# Side-chain swaps in an antibody Fv modelled against a YARHG domain

The target is a YARHG domain-containing protein from Flavobacterium.

Target sequence: MPGIYPEASTRLLTFADVRGLTKWDLKIMRNEIYARYGYVFKTSDMNRYFNNQSWYHAQYENVDGFLNTYEKKNIAFIKKQE

Starting Fv, with VH and VL each numbered sequentially: VH: DVQLQESGPSLVKPSQTLSLTCSVTGDSVSSGFWSWIRKFPGNRLEYMGYVFSEGFTNYNPSLKSRISITRDTSKNQYYLDLNSVTTEDTATYYCANLDKGYWGQGTLVTVSA VL: DIVLTQSPATLSVTPGNSVSLSCRASQSVYTDLHWYQQKSHESPRLLIKAASTLLSGIPSRFSGSGSGTDFTLSINSVETEDFGMYFCQQAHLYPRTFGGGTKLEIK

Backbone model:
């Protein structure tokens, strides 16, 4: 599972998982969930970041239907920490 | 009001490069997804690709790397280059921003010897 | 690529009657399906986005429904200005694809 933060797709995150991460790190953690499904990012910073990752391929304009239960909860959790 | 206007040649010979310009007024090509779509004789529409912020592109694999979409933010224009054209590339070409619902009027390009 | 199949290819209708146009996707596009109208010598005009969201300025006689693979565009009480081509477009899997169109014509 590609990315820096694969745990965001495989289990519920805890405060220990995000302790010490910058706002940028958290944004990457959250958006890696979308990127692993091939989400076409609409903001310049995320589009630039992920297009420079060798594992990322833009494929889907909407990935919400692919998200598992952990991912949905983790997205909300990470967003609150940002 | 936003307007998109295609310009370029209406006749191109086989094996040449088809080059079109989309001139945009009322919005900036520096943000959003700016696309080319073509309509073949017989009403079949084909999405060709887009250019996005920072110049990142995504192309329809069916065009087999014959396509290049670029932009010039200072002129507020973006461009289509389609290499090695054949008569099967005869179509009406549209520039568009599909997320915002903007379309140009379309320009017919005929590929003929 | 996701193939969109529109039916019927041609639909003849007397103004005032209602019609439904079908679009079927080769795989689920969830609600990421749009409907366009194109009249002769004009560019496509977006009518419905995301299966059911009517665009501003589009008459309320137009409506869209469906999700997954089966979608319908309905026109209640067709007016003479409604004749032309109708295309569905999926915006789920890149590249976006279009249906083959339904020609709505006067009976």
């Amino acid at each position: 599972m590609p990315g820096i933060y694969p745990e965001a797709s495989t289990r519920l995150l805890t405060f220990a998982d995000v302790r010490g991460l910058t706002k940028w790190d958290l944004k990457i953690m959250r958006n890696e969930i979308y990127a692993r499904y091939g989400y076409v990012f609409k903001t310049s910073d995320m589009n630039r970041y992920f297009n420079n990752q060798s594992w990322y391929h833009a494929q889907y304009e909407n990935v919400d239907g692919f998200l598992n239960t952990y991912e949905k909860k983790n997205i909300a959790f990470i967003k609150k920490q940002e | 009001d936003v307007q998109l206007q295609e310009s370029g040649p209406s006749l191109v010979k086989p094996s040449q490069t088809l080059s079109l310009t989309c001139s945009v007024t009322g919005d900036s090509v520096s943000s959003g997804f700016w696309s080319w779509i073509r309509k073949f004789p017989g009403n079949r529409l084909e999405y060709m690709g887009y250019v996005f912020s920072e110049g990142f592109t995504n192309y329809n694999p069916s065009l087999k790397s014959r396509i290049s979409i670029t932009r010039d933010t200072s002129k507020n224009q973006y461009y289509l280059d389609l290499n090695s054209v054949t008569t099967e590339d005869t179509a009406t070409y549209y520039c568009a921003n599909l997320d915002k619902g903007y379309w140009g009027q379309g320009t017919l390009v005929t590929v003929s010897a | 690529d996701i193939v969109l199949t529109q039916s019927p290819a041609t639909l003849s209708v007397t103004p005032g009657n209602s019609v439904s146009l079908s679009c079927r996707a080769s795989q689920s596009v969830y609600t990421d399906l749009h409907w366009y109208q194109q009249k002769s010598h004009e560019s496509p005009r977006l009518l419905i986005k995301a299966a059911s969201t009517l665009l501003s300025g589009i008459p309320s006689r137009f409506s869209g429904s469906g999700s997954g693979t089966d979608f319908t565009l309905s026109i209640n009480s067709v007016e003479t200005e409604d004749f032309g081509m109708y295309f569905c477009q999926q915006a789920h899997l890149y590249p976006r694809t279009f249906g083959g169109g339904t020609k709505l014509e006067i009976k």

All structures and binding outcomes described here are computed predictions, not experimental measurements.

## CDR-H2 and CDR-L1

Round 1 makes the swap VH S53T in CDR-H2, which is predicted to impair binding relative to the starting design. S53 hydrogen-bonds to S44 on a target helix. Threonine keeps the hydroxyl but adds a methyl group, which may crowd the site, although the variant cannot be placed reliably enough to tell. The starting design remains the template, the best design so far and the basis for the next swap.

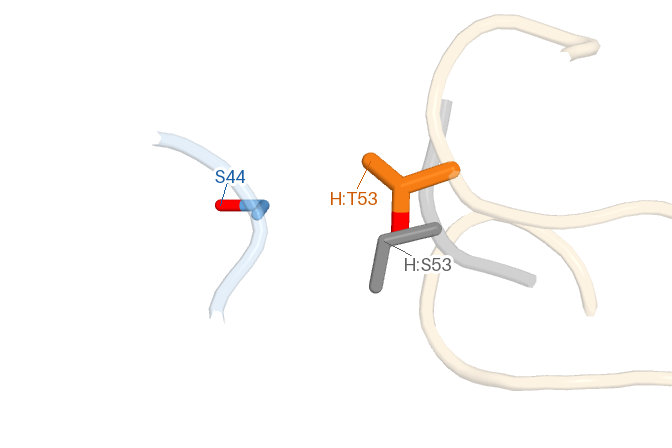
VH S53T beside target S44, with the old side chain in gray, the new one in orange and the target in blue. The close-ups each come from a single predicted structure, whose polar contacts are dashed; some don't hold up in repeat predictions, and the text doesn't count them.

In round 2, VL D32Y in CDR-L1 is predicted to improve binding. D32 touches and hydrogen-bonds to target N62. Tyrosine keeps the contact without that bond, while the backbone of VL A91 and the side chain of VL H92 gain hydrogen bonds to N62, and H92 leaves target F66. A neutral ring may suit this spot because it covers N62 and removes a negative charge near the target's acidic E61 and D64. Y32 enters the template.

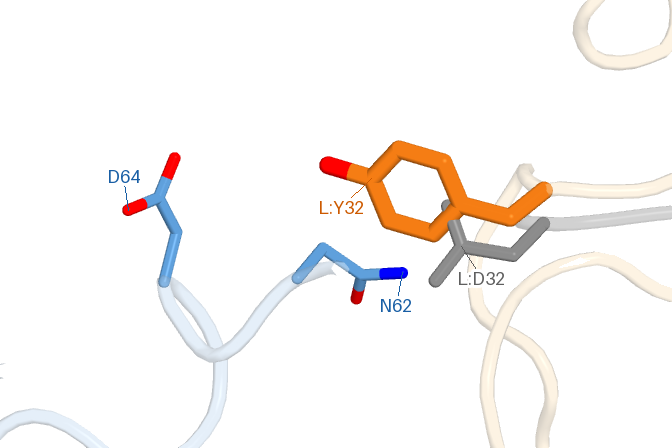
VL D32Y with target N62 and D64.

Round 3 pairs VH F52I with VL R96S in CDR-L3, and the pair is predicted to impair binding severely. In the template, F52 lies across target K42, T43, S44 and N47, and R96 forms a salt bridge with target E61, despite sitting near the like-charged K42. Isoleucine lacks the broad ring and serine lacks the charge. Either loss could matter, but the variant has no dependable modelled pose, and both swaps are dropped.

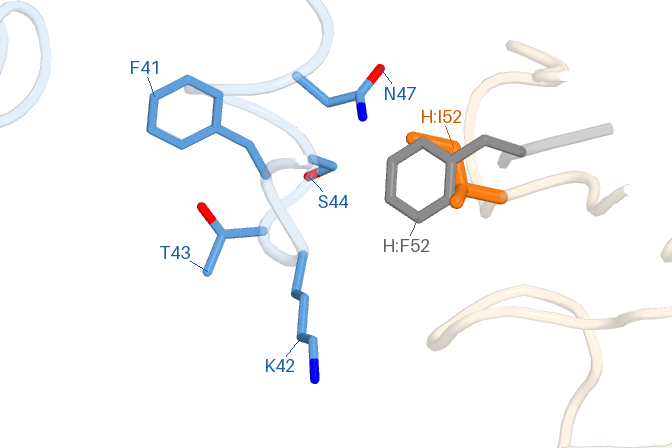
VH F52I with target F41, K42, T43, S44 and N47.

## The heavy-chain loops and CDR-L3

VH L98R, the CDR-H3 swap of round 4, is predicted to impair binding. L98 has no consistent contact with the target, whereas arginine reaches target E61 and forms a salt bridge. However, VH F52 loses K42, T43 and S44, even as VH F56 gains N47. The new ion pair may be too little to repay this disturbance, since VL R96 already provides E61 with a partner. The template keeps L98.

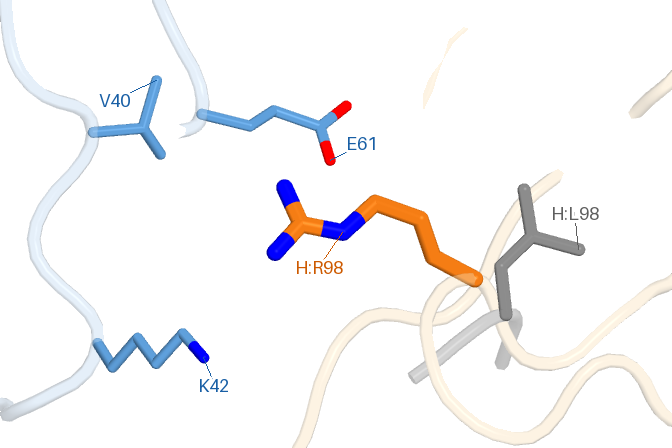
VH L98R with target V40, K42 and E61.

Round 5 combines VH F52L and VH N58Y, both in CDR-H2, and the combination is predicted to impair binding. Of the surface that F52 covers, leucine retains only target N47. Y58 merely grazes target A58, whose backbone N58 engages through a hydrogen bond. The bond from VH S53 to S44 and the packing of VH E54 against R48 also disappear, while N62 trades its bond with VL A91 for one with VL Y32. CDR-H2 appears to loosen as a whole, and neither swap is kept.

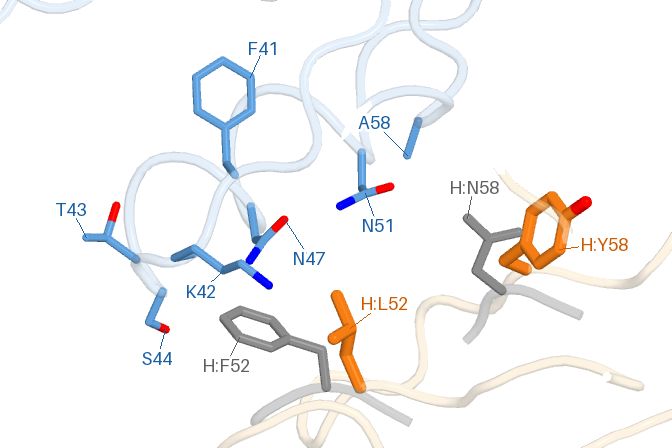
VH F52L and N58Y with target K42, T43, S44, N47 and A58 among the residues drawn.

For round 6, VL H92L and VL L93M in CDR-L3 are together predicted to improve binding. L92 preserves the histidine's contacts with target Y60 and N62 and its backbone hydrogen bond to E61. It cannot make the side-chain bond to N62, but VL Y32 now supplies one and also rests against E61. M93 touches Q59 as well as Y60. A closer nonpolar fit along this loop plausibly outweighs the contacts lost from VH F52 to T43 and S44 and from VL Y30 to G65. Both swaps join the template, with their separate contributions unresolved.

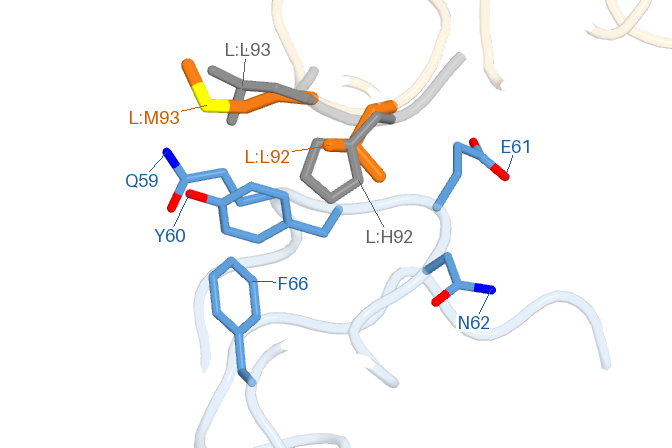
VL H92L and L93M with target Q59, Y60, E61, N62 and F66.

Round 7 introduces VH G101D in CDR-H3, which is predicted to impair binding. Neither glycine nor aspartate contacts the target consistently, so the effect is probably indirect. VH F52 loses K42 and VL Y32 loses E61, while VL Y30 regains G65. Glycine may permit a loop shape that aspartate disfavors, but the contacts do not establish this. G101 stays.

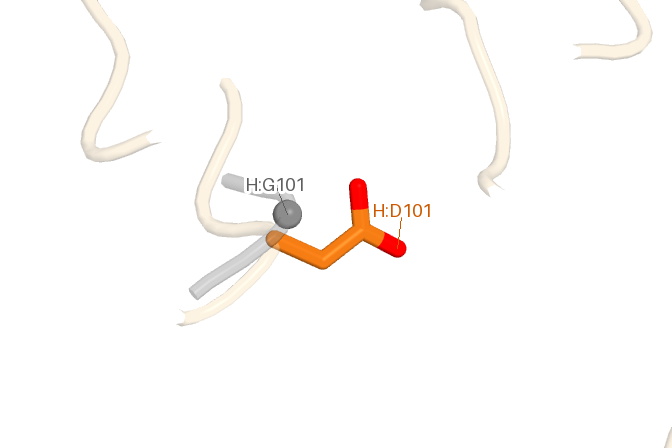
VH G101D, with no target residue near enough to be drawn.

The swaps of round 8, VH D99W and VL Y32G, are predicted to impair binding greatly. D99 in CDR-H3 forms a salt bridge with target K42, which a bulky, neutral tryptophan cannot replace. Glycine removes the ring that covers target E61 and N62, along with its hydrogen bond to N62. The resulting complex is too uncertain to show which change matters more, and the template is unchanged.

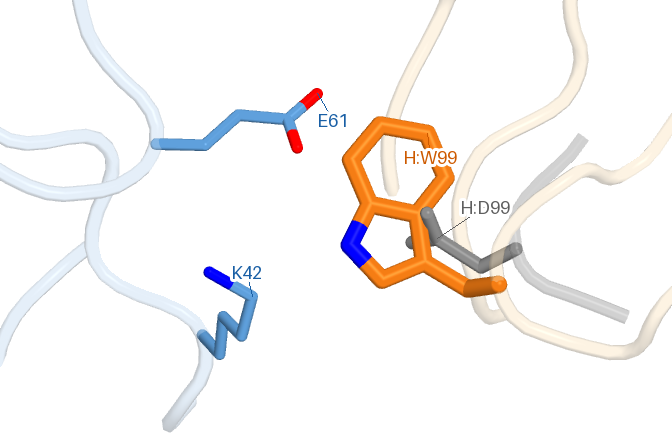
VH D99W with target K42 and E61.

In round 9, VH F52L and VH F56L in CDR-H2 are predicted to impair binding sharply. F52 rests against target K42 and N47, but L52 only brushes K42. F56 lies against R48 and N51, whereas L56 touches N47 instead. VH N58 also loses its bond to A58, and VL Y32 and Y94 lose their packing against E61 and Q59, respectively. Gains by VL Y30 and R96 apparently do not compensate for this wider shift, and both phenylalanines remain for the next round.

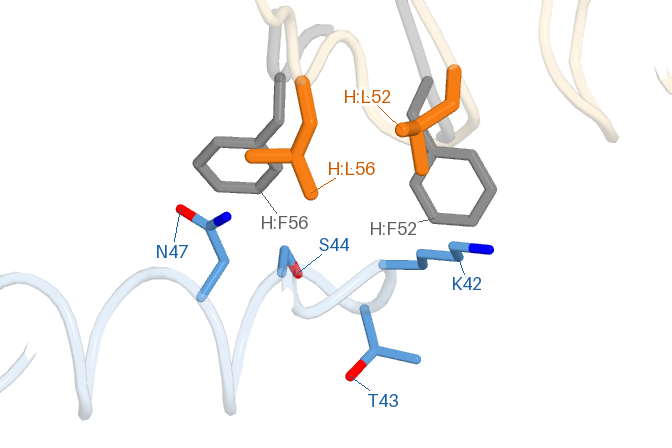
VH F56L and F52L with target K42, T43, S44 and N47, the old binder laid onto the new pose.

Round 10 applies VH L98R to the current template, where it is predicted to leave binding about the same. Arginine again replaces a leucine with no steady contact and forms a salt bridge with target E61, which VH Y50 now hydrogen-bonds to as well. Meanwhile, VH F52 moves from K42 and N47 to V40, and VH F56 loses R48. As in round 4, gains at E61 come with losses along CDR-H2, though here they seem to balance. The swap is not adopted.

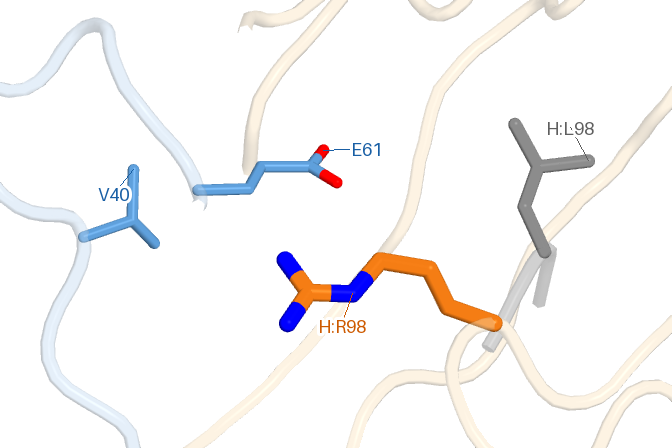
VH L98R with target V40 and E61.

## The light-chain loops and their VH neighbors

VH N58L and VL Y32L make up round 11 and are predicted to impair binding. L58 sits against target A58 but cannot hydrogen-bond to its backbone as asparagine does. L32 still touches N62, yet lacks the tyrosine's hydrogen bond and its contact with E61. VL Y30 gains G65 and F66, but nonpolar contact seems a poor exchange for these polar interactions. The template retains N58 and Y32.

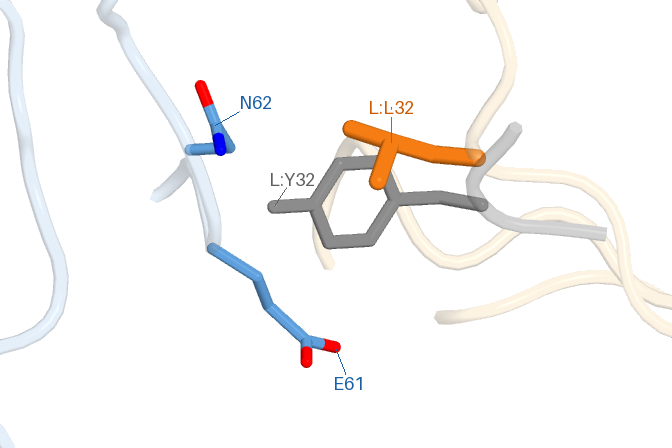
VL Y32L with target E61 and N62.

Round 12 tests VL Y30A in CDR-L1 with VL A91I in CDR-L3, a pair predicted to impair binding heavily. Y30 only skims target G65, and A91 only skims E61, so direct contacts do little to explain the result. Isoleucine could crowd the neighboring loops, or removing the tyrosine could alter CDR-L1. No trustworthy pose emerges to distinguish these possibilities, and both swaps are discarded.

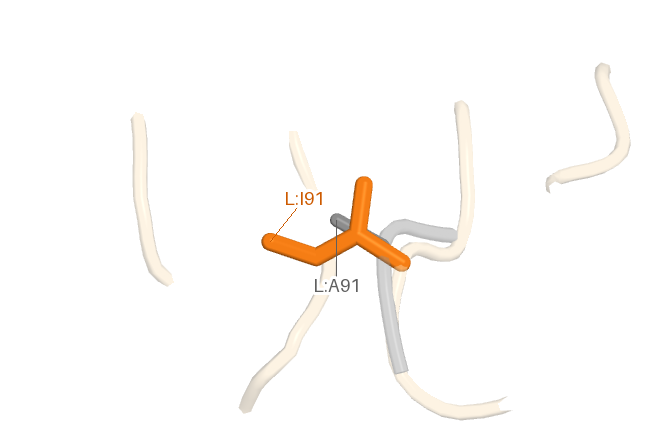
VL A91I, with the variant laid onto the earlier design's pose and no target residue within drawing distance.

In round 13, VH Y50W in CDR-H2 and VL Y94F in CDR-L3 are predicted to impair binding severely. Y50 has only marginal contact with target V40 and A58. Y94 lies against V40, Q59 and E61, with a backbone hydrogen bond to Q59 and a side-chain bond to E61. Phenylalanine lacks the hydroxyl for the latter, and tryptophan adds bulk nearby. The variant's placement is uncertain, so both explanations remain tentative, and the template keeps both tyrosines.

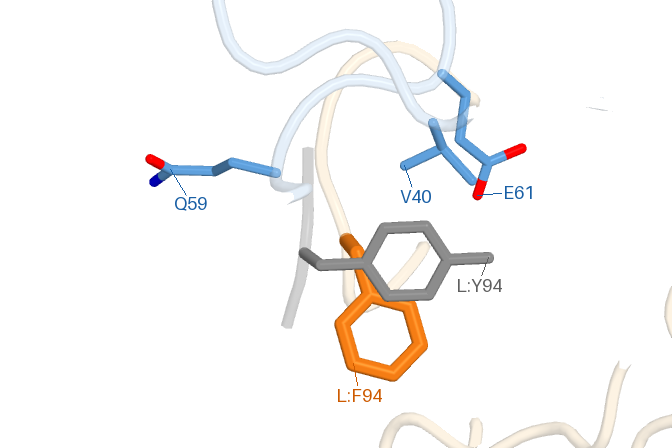
VL Y94F with target V40, Q59 and E61.

The single swap of round 14, VL Y30M, is predicted to impair binding greatly. Y30 makes only glancing contact with target G65, and the methionine variant cannot be positioned with confidence. The contacts leave so large an effect unexplained. Together with round 12, it suggests that the ring may support the shape of CDR-L1. Y30 is retained.

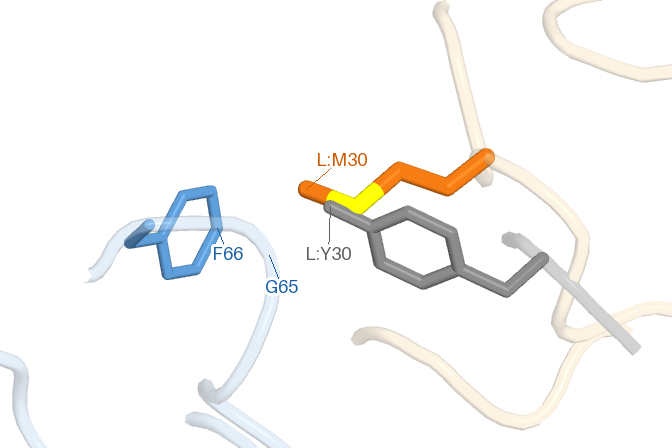
VL Y30M with target G65 and F66.

Round 15 restores starting residues through VL Y32D and VL M93L, which together are predicted to impair binding. D32 hydrogen-bonds to target N62 but lacks the ring's coverage of E61 and N62. L93 touches Q59 and Y60, just as M93 does. Contacts gained by VH F52, VL Y30 and VL R96 do not appear to offset the change. Round 2 makes position 32 the likelier cause, although position 93 may contribute. Neither reversion is kept.

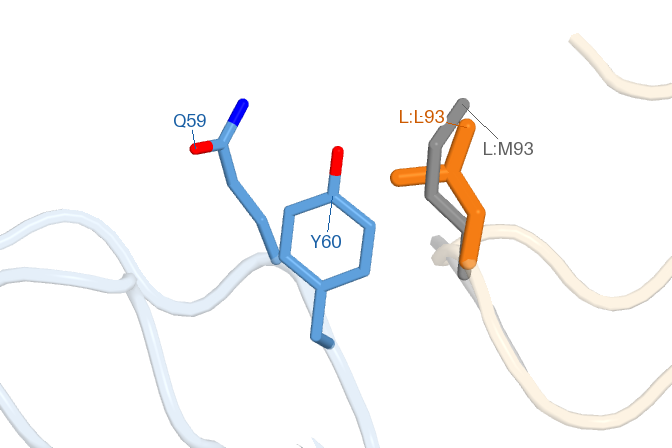
VL M93L with target Q59 and Y60.

## CDR-H2 and CDR-L3

In round 16, VH F56S and VL R96K are predicted to improve binding. F56 lies against target R48 and N51, whereas serine gives up R48, stays in touch with N51 and adds a hydrogen bond to N47. K96 preserves the salt bridge with E61. A small hydroxyl-bearing side chain plausibly suits this asparagine-rich helix, but lysine may also fit better than arginine, and neither swap is tested alone. Both pass into the template.

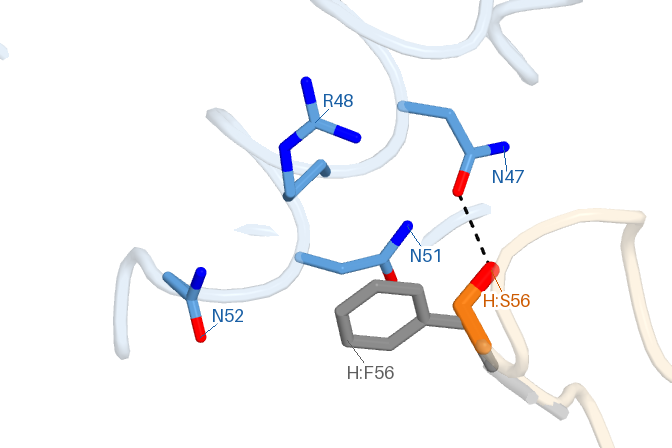
VH F56S with target N47, R48, N51 and N52.

Round 17 brings VL M93F, which is predicted to impair binding sharply. In this template M93 touches target Y60, and phenylalanine touches both Q59 and Y60, so no lost contact accounts for the outcome. The rigid ring may be harder to accommodate than methionine or leucine. M93 stays.

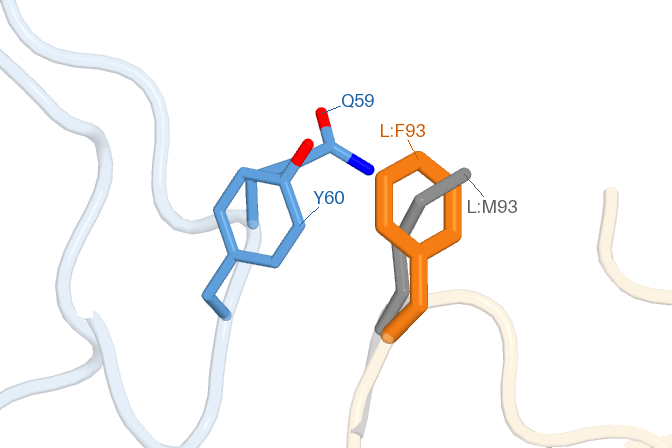
VL M93F with target Q59 and Y60.

VH S56Y and VL L92R, combined in round 18, are predicted to impair binding heavily. Tyrosine replaces the compact serine that hydrogen-bonds to target N47 and touches N51. Arginine puts a long, charged side chain where leucine fits against Y60 and N62. Either could disrupt the fit, but the modelled complex is too unreliable to apportion the effect. Neither swap is adopted.

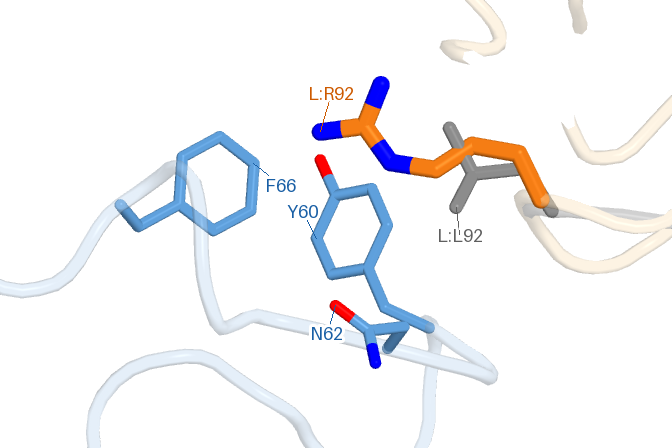
VL L92R with target Y60, N62 and F66.

## The resulting interface

The best design is the template from round 16, carrying VH F56S and VL D32Y, H92L, L93M and R96K. It is predicted to bind far better than the starting design, with moderate confidence in the modelled interface.

Final Fv: VH: DVQLQESGPSLVKPSQTLSLTCSVTGDSVSSGFWSWIRKFPGNRLEYMGYVFSEGSTNYNPSLKSRISITRDTSKNQYYLDLNSVTTEDTATYYCANLDKGYWGQGTLVTVSA VL: DIVLTQSPATLSVTPGNSVSLSCRASQSVYTYLHWYQQKSHESPRLLIKAASTLLSGIPSRFSGSGSGTDFTLSINSVETEDFGMYFCQQALMYPKTFGGGTKLEIK

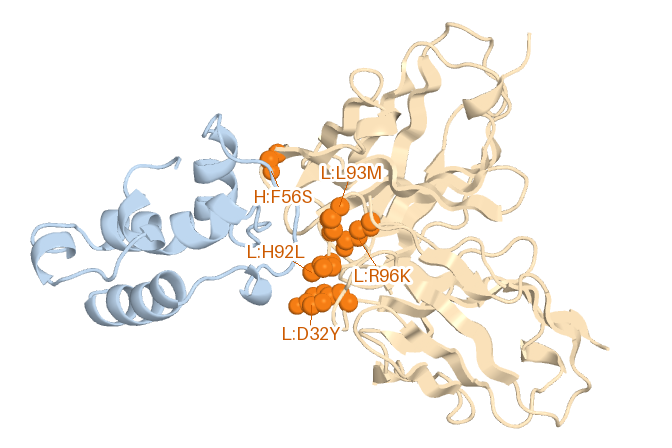
The final complex, with the target in pale blue, the binder in pale orange and side chains that differ from the start as orange spheres.

Along the target surface from V40 to N51, the predictions favor aromatic coverage alongside compact polar residues. VH F33, which is never varied, covers V40 and K42, and VH F52 spans K42, T43 and N47. VH D99 pairs with K42, although it also lies near the like-charged E61. VH S56 hydrogen-bonds to N47, and VH N58 to the backbone of A58 farther along the target. Every variant replacing F52, N58 or D99 is predicted to bind less well, though each also carries another swap.

At the target loop from Q59 to N62, the predictions favor tyrosines at VL 32 and 94, which combine packing with hydrogen bonds to N62 and E61, respectively. They also favor nonaromatic, hydrophobic side chains at VL 92 and 93 against Y60, and a positive charge at VL 96 to meet E61. The backbone bonds from VL 92 to E61 and from VL 94 to Q59 persist from the starting design to the final one.

The predictions disfavor threonine at VH 53, aspartate at VH 101 and phenylalanine at VL 93, and they give no advantage to an extra arginine at VH 98. They also favor keeping VL Y30 despite its sparse contacts, so a residue that hardly meets the target is not necessarily free to change.